Researcher: How does a nanobody grip a surface that combines a helix rich in greasy side chains with a strand offering backbone hydrogen bonds? That is the problem at this site on leucine-responsive regulatory protein.

The target sequence is: MKLDQVDLKILKLLQQNSNRTTKSLAEELQMSTTPVFERIKKLEKEGFIDSYVALLNAKKLGLRQTVFIGITLQGHTRSYLERFVKQINMFPEVVECHRITGNFDYLLKLVVEDVEAYEKFIITKLTLLPYLGSVQSYVALSKGKQTHELNLEVL

The starting nanobody is: QVQLQESGGGLVQPGGSLRLSCAASGFTFSDYYSNWVRQAPEKGLEWVSAIIDGESTIYYKDSVKGRFTVSRDNAKNTLYLQMNSLKPEDAAQYYCAKFDKQSFKYIRYRGQGTQVTVSS

Structure prediction before any mutation:
């Protein structure tokens, strides 16, 4: 479970652009391709690289509204919490679901077409959740920063 | 003091009709989204229909569209669900639910339900 500086540099470069050839990475690292390839496979096998996905432009796709919602539940038994998460995972509008500390039990992130679509989601889907207490909406007005890159300099 | 009370359930034959009522007190329809949900034995809750207050925007689950009609009477503070051409799969406990919308905060209220049974 040890990452050396070459591993960290590979992770940094892949976070920035994973659509590079092993040859291109090896040239930038001033290494031959075989050891770079082997390091990448090890990083994948050990789970340091979780997956490769395309990042989509939601606004261009017509999914123009991000909403964060704080949820409180009226009951907190283990089976109820598990049912809540199971139901939330079935809603494609929900892209993140976090159990959090503070005044809410869960914080969700939704991406939808517009505010009307969000309200429809509330009345047709959230209404089905058992023990739902309150739903507090935070409608995102603009996006200042969004990145999937982790700060590897602290390692 | 928000209270919701469903009524109008009962036993009908397939093809029959029922009209469910939901009497509300402690709030007005102008500030609420109102909906009907149902639960068959050993099944989860299923959304049936919704009406957005003041704008008469109405949504139906596809399987009930054309058979069920939601309406309201603001003077009586009452929500209705007219159910026609009832099928055995419509048998369930029916609940009236409302979201109290206060700016960007939604609080859900739901009544005790009324039983609809469809049998030959």
């Amino acid at each position: 479970m040890k990452l050396d500086q070459v591993d960290l540099k590979i992770l940094k470069l892949l976070q920035q652009n994973s659509n590079r050839t092993t040859k291109s990475l090896a040239e930038e690292l001033q290494m031959s391709t075989t050891p770079v390839f082997e390091r990448i496979k090890k990083l994948e096998k050990e789970g340091f690289i979780d997956s490769y996905v395309a990042l989509l432009n939601a606004k261009k796709l017509g999914l123009r509204q991000t909403v964060f919602i704080g949820i409180t539940l009226q009951g907190h038994t283990r089976s109820y919490l598990e049912r809540f998460v199971k139901q939330i995972n079935m809603f494609p509008e929900v892209v993140e679901c976090h159990r959090i500390t503070g005044n809410f039990d869960y914080l969700l992130k939704l991406v939808v077409e517009d505010v009307e679509a969000y309200e429809k989601f509330i009345i047709t889907k959230l209404t089905l959740l058992p023990y739902l207490g309150s739903v507090q909406s935070y409608v995102a007005l603009s996006k200042g920063k969004q990145t999937h890159e982790l700060n590897l300099e602290v390692l | 003091q928000v209270q919701l009370q469903e009524s109008g359930g009962g036993l009908v034959q397939p093809g029959g009709s029922l009209r469910l009522s939901c009497a509300a007190s402690g709030f007005t329809f102008s500030d609420y989204y109102s909906n009907w949900v149902r639960q068959a034995p050993e099944k989860g809750l299923e959304w049936v229909s919704a009406i957005i207050d003041g704008e008469s925007t109405i949504y139906y689950k596809d399987s009930v569209k054309g058979r069920f009609t939601v309406s309201r009477d603001n003077a009586k503070n009452t929500l209705y669900l007219q159910m026609n051409s009832l099928k055995p799969e419509d048998a369930a406990q029916y609940y009236c639910a409302k979201f109290d919308k206060q700016s960007f905060k939604y609080i859900r209220y739901r009544g005790q339900g009324t039983q609809v049974t469809v049998s030959s």

Modeller: It has to reconcile side-chain fit with backbone alignment. The complexes here are modelled, so every binding outcome is a prediction rather than a measurement. Numbering is sequential along each chain, with no antibody scheme. Mutations are always in the binder, and the parent is the best design so far.

Researcher: What does F99I+R108V do in CDR3?

Modeller: Predicted affinity increases, and this becomes the parent. I99 keeps contact with target I122, I123 and T127, exchanging L132 for L126. V108 gives up arginine's hydrogen bonds to the target backbone at T127 and L129 and lies against L126, T127 and L132. Binder Y106 also reaches target L126, and binder R110 bonds to the T127 backbone, though binder N35 loses its hydrogen bonds. Branched nonpolar side chains may suit this patch, but neither mutation can be credited alone.

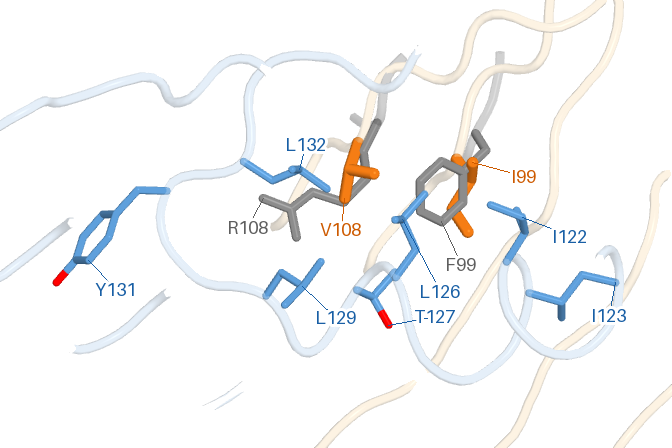
F99I+R108V near target I122, I123, L126, T127 and L132, with old side chains gray, new ones orange and target residues blue. Only one of the repeated predictions is pictured each time, with dashes for its possible hydrogen bonds; the text follows the consensus of the predictions, so the two can differ.

Researcher: And N35F+F104L, in CDR1 and CDR3?

Modeller: It is predicted to bind far worse. In the parent, N35 touches target T127, while F104 rests on target S137 and V139 and hydrogen-bonds to that strand through its backbone. The variant cannot be placed reliably, so its contacts offer no explanation.

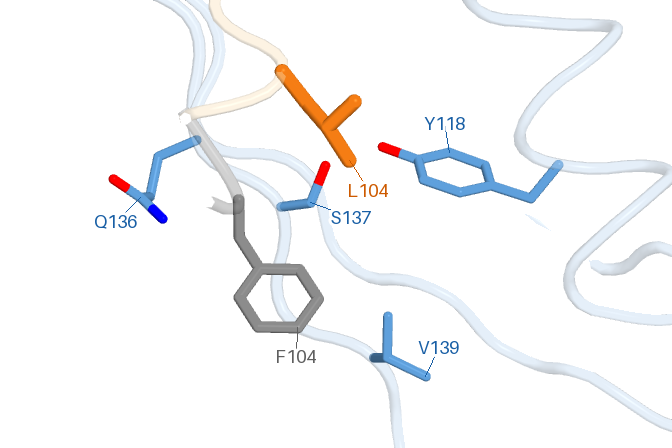
F104L overlaid on the parent's pose, near target Y118, Q136, S137 and V139.

Researcher: How about Y59N+A97Y+Y106L?

Modeller: A large predicted loss. In CDR2, N59 loses tyrosine's contact with target I123, while Y97 meets target L128 instead of T127. L106 keeps the backbone bond to target V135 but no longer reaches L126, and binder I99 loses target I123 and L126. Thinner coverage of the helix is a plausible cause.

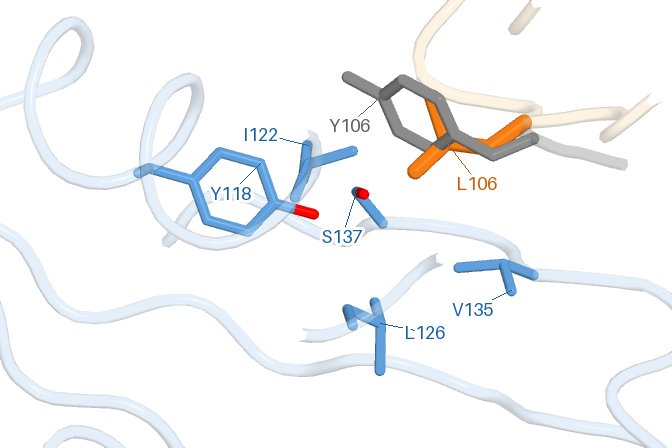
Y106L beside target Y118, I122, L126, V135 and S137.

Researcher: What happens with Y33Q+F104H+V108Y?

Modeller: Predicted affinity decreases sharply, and no dependable arrangement emerges. The parent's Y33, in CDR1, hydrogen-bonds to target E119 and touches I122 and I123. The variant removes that ring, makes position 104 more polar and enlarges the valine next to target L126. Any of these could contribute.

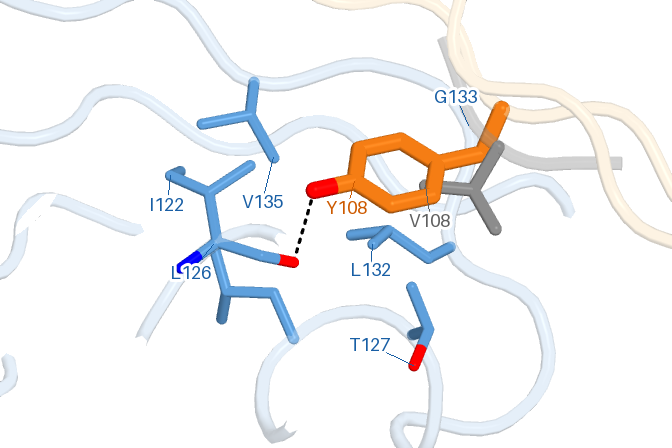
V108Y among target I122, L126, T127, L132, G133 and V135.

Researcher: What about Y33F+Y106L?

Modeller: That is computed to be strongly unfavorable. Phenylalanine lacks the hydroxyl for bonding to target E119, and leucine replaces the ring lying against target I122, L126 and V135. Both remain hydrophobic, but the complex is too uncertain to show what they touch.

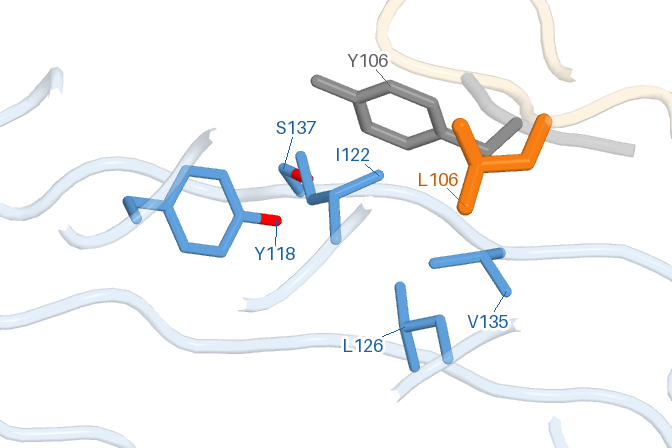
Y106L with target Y118, I122, L126, V135 and S137.

Researcher: How does F104L+V108I fare?

Modeller: It is predicted to bind worse. L104 keeps its backbone bonds to the target strand but loses V139. I108 gains a backbone bond to target G133 while leaving L126 and T127, and binder I99 and Y106 also lose target L126. The new bond and a salt bridge from binder K101 to target E119 apparently do not make up for the lost nonpolar contact.

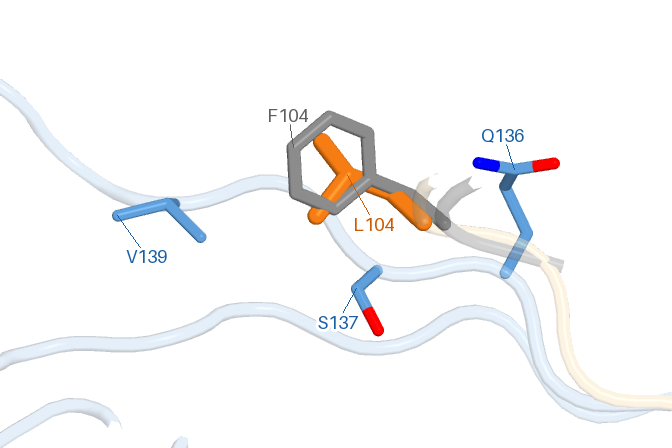
F104L beside target Q136, S137 and V139.

Researcher: And A50L+F104W+I107P?

Modeller: This is predicted to be very damaging. In the parent, A50 only grazes target I123, and I107 brushes target G133 and S134. Larger residues at 50 and 104 might crowd the interface, and proline might distort the backbone beside binder Y106, but there is no trustworthy geometry to decide.

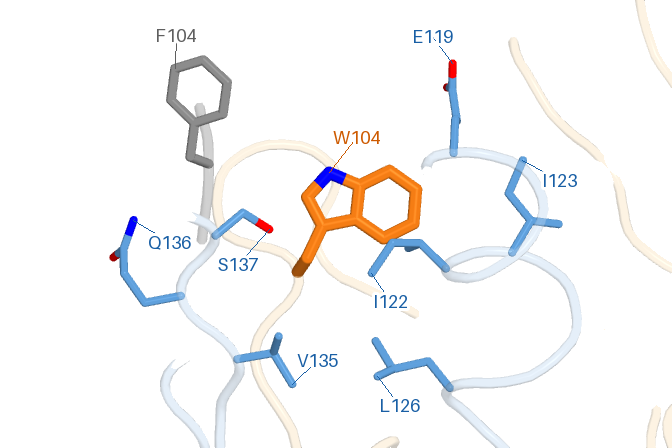
F104W overlaid on the parent's pose, with target E119, I122, V135, Q136 and S137.

Researcher: What does Y106N do alone?

Modeller: Predicted affinity decreases steeply. The parent's tyrosine spans target I122 and L126 on the helix and V135 on the strand, while its backbone pairs with V135. The variant has no reliable placement. Asparagine could in principle make the same backbone bond, so the likely deficit is the large ring's nonpolar surface.

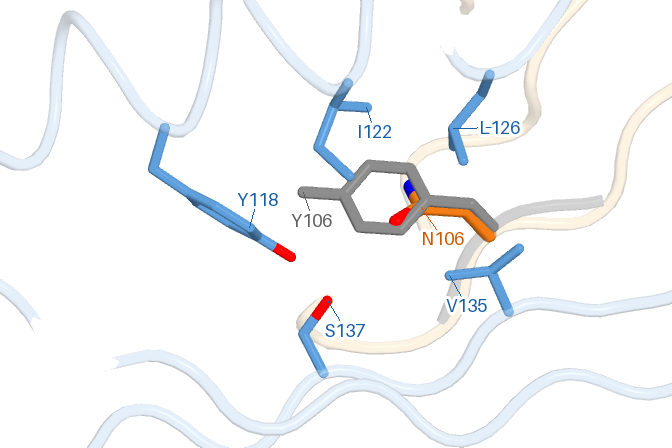
Y106N near target Y118, I122, L126, V135 and S137.

Researcher: And N35R alone?

Modeller: It is predicted to bind much worse. Where asparagine simply touches target T127, arginine hydrogen-bonds to T127 and the I123 backbone and reaches L128. Polar contacts appear elsewhere too, yet binder Y59, A97 and I99 lose target I123, T127 and L126, respectively. The long, charged side chain may disturb its neighbors and be costly to bury, whatever bonds it adds.

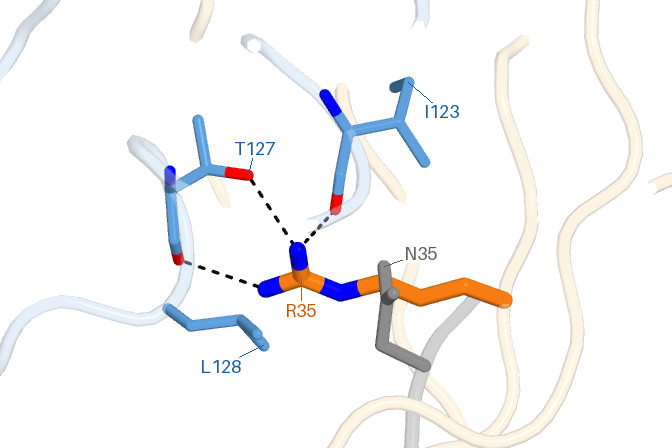
N35R beside target I123, T127 and L128.

Researcher: What comes of I52V+E55S+K105R?

Modeller: A predicted gain, so all three are carried forward. In CDR3, R105 hydrogen-bonds to target Q136, which lysine only skims. In CDR2, V52 has less contact with target I123 than isoleucine does, and position 55 has no lasting partner either way. Binder N35 regains its bond to the target I123 backbone, and binder K101 pairs with target E119. The Q136 bond may help, but its effect is not isolated.

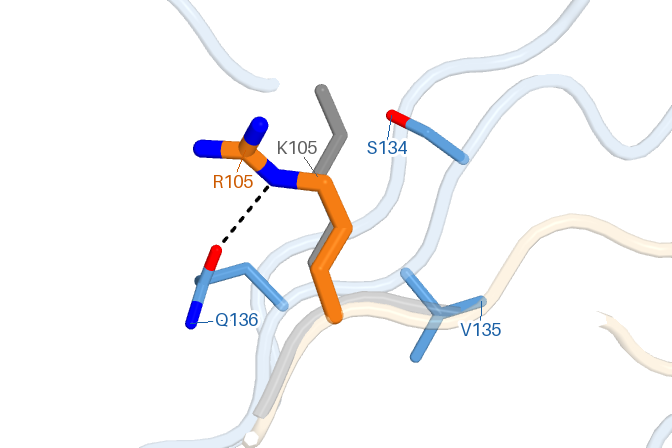
K105R alongside target S134, V135 and Q136.

Researcher: How does I99V+V108L compare with that parent?

Modeller: It is computed to be highly unfavorable. I99 meets target I122, I123, L126 and T127, whereas the shorter valine just grazes T127. L108 keeps target T127 and L132 but loses L126. Length and branching seem to matter here, beyond hydrophobicity alone.

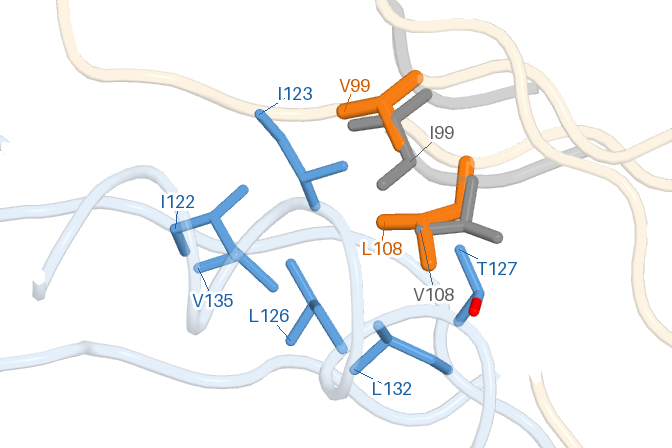
I99V+V108L among target I122, I123, L126, T127, L132 and V135.

Researcher: What about A50K+I99V+F104S?

Modeller: The predicted loss is large. The variant puts a charge near target I123, shortens residue 99 against the helix and removes the ring beside target S137 and V139. Each could weaken nonpolar contact, though no credible complex is available to tell them apart.

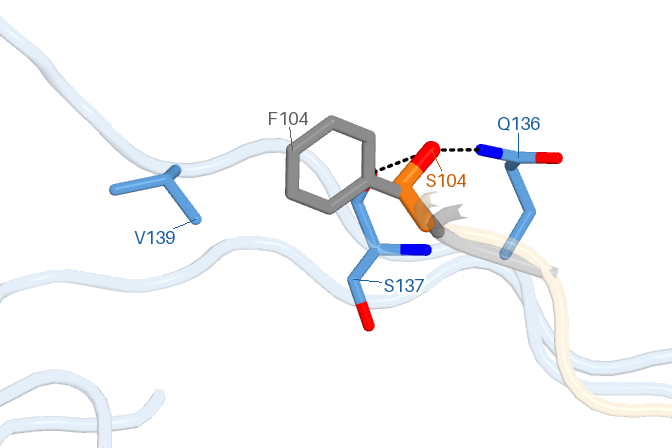
F104S near target Q136, S137 and V139.

Researcher: What does Y33A do?

Modeller: It is predicted to be advantageous and becomes the parent. Alanine gives up tyrosine's hydrogen bond to target E119 and its contact with I122, keeping only I123. Binder Y32 and V52 now settle against that same isoleucine, suggesting that the smaller residue lets its neighbors approach. The gain comes despite losing the K101 salt bridge, I99's contact with target L126 and F104's with target V139, so none of those looks indispensable.

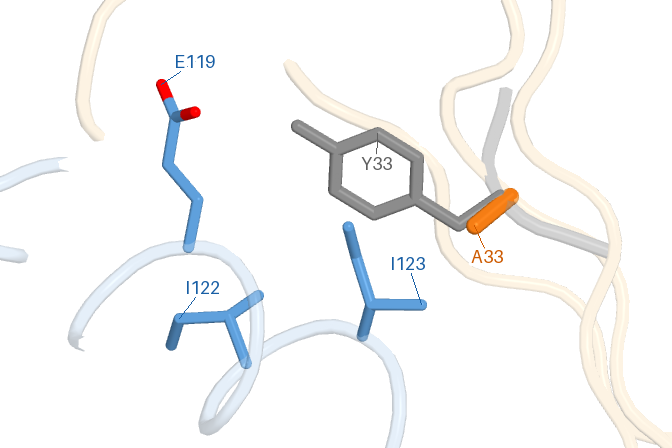
Y33A beside target E119, I122 and I123.

Researcher: And D31I+K101R?

Modeller: The pair is predicted to be tolerated, with essentially no change, and the parent stays. Neither position, in CDR1 or CDR3, engages the target consistently before or after, which probably explains the indifference.

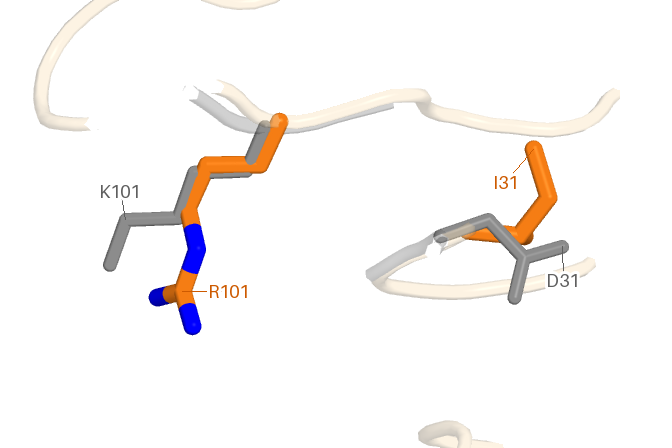
D31I+K101R, with no target residue close enough to be drawn.

Researcher: How about V52Y+F104L+Y106V?

Modeller: That variant is predicted to bind far worse. It enlarges the valine next to target I123 and removes both rings along the target strand, including the one reaching I122 and L126. Its position is unresolved. The result agrees with Y106N, although the other mutations may share responsibility.

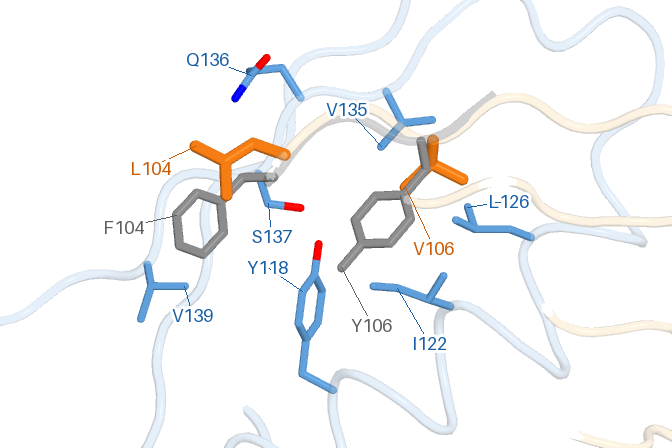
F104L+Y106V with target I122, L126, V135, Q136, S137 and V139.

Researcher: What happens with D53E+Q102R?

Modeller: Predicted affinity is about unchanged, so the parent is kept. These CDR2 and CDR3 positions lack persistent target contacts in either design, so the longer acid and the added positive charge seem to have little to act on.

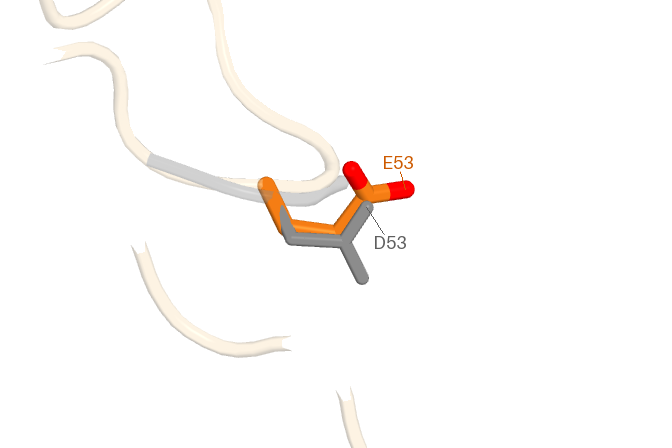
D53E, with no target residue near enough to be shown.

Researcher: And A33D+F104Q?

Modeller: It is predicted to be severely damaging. D33 still touches target I123, and Q104 preserves the backbone bonds to target Q136 and S137. Only binder Y32's contact with I123 disappears, which hardly explains so large a loss. Stripping water from a carboxylate beside isoleucine, or replacing a ring with a polar amide, may carry the cost.

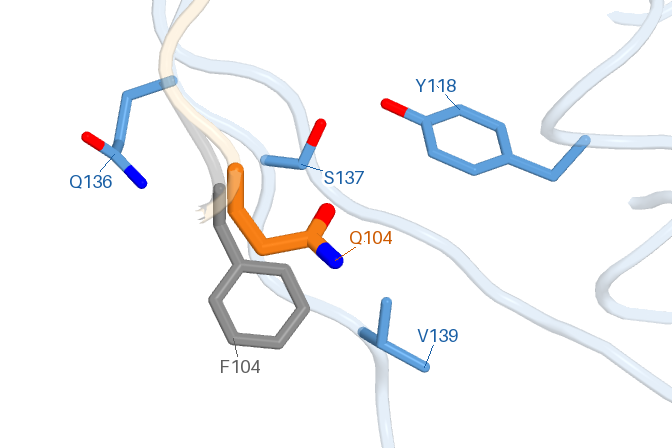
F104Q near target Y118, Q136, S137 and V139.

Researcher: Which design comes out best overall?

Modeller: The one carrying Y33A+I52V+E55S+F99I+K105R+R108V. It is predicted to bind far better than the start, with moderate confidence in its modelled interface.

Its sequence is: QVQLQESGGGLVQPGGSLRLSCAASGFTFSDYASNWVRQAPEKGLEWVSAIVDGSSTIYYKDSVKGRFTVSRDNAKNTLYLQMNSLKPEDAAQYYCAKIDKQSFRYIVYRGQGTQVTVSS

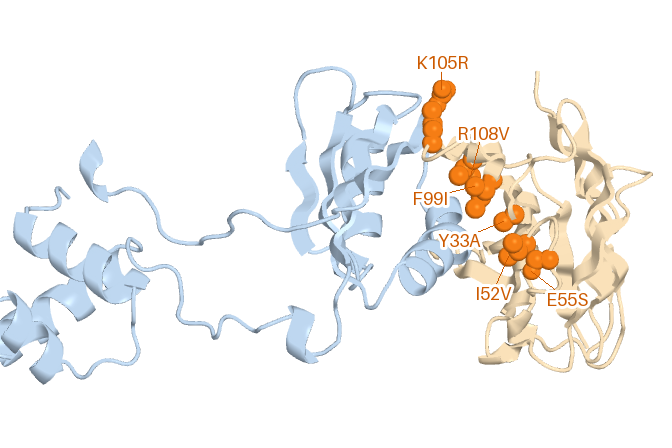
The whole final complex, with the target pale blue, the binder pale orange and side chains that differ from the start as orange spheres.

Researcher: What does this target want from a binder?

Modeller: The predictions favor closely fitted nonpolar contact along the helix together with backbone pairing along the strand. Binder Y32, A33, V52, Y59 and I99 gather around target I123, framework L45 and W47 cover target L128, and binder V108 meets target L126, T127 and L132. Alanine is favored over tyrosine at 33, and isoleucine at 99 with valine at 108 is the best pairing tried. Binder N35 and R110 add hydrogen bonds to the helix backbone.

On the strand, the predictions favor tyrosine at 106, which pairs with target V135 while its ring reaches the helix. They also support keeping phenylalanine at 104, beside target S137: every variant replacing it is predicted to bind worse, though none changes it alone. Arginine at 105 may help through target Q136.

The predictions argue against bulky residues at 35, smaller ones at 106 and, less certainly, shortening 99 or placing charge at 33 or 50. Binder positions 31, 53, 101 and 102 appear permissive. Extra hydrogen bonds or salt bridges bring no predicted gain in the variants that broadly loosen nonpolar contact with the helix.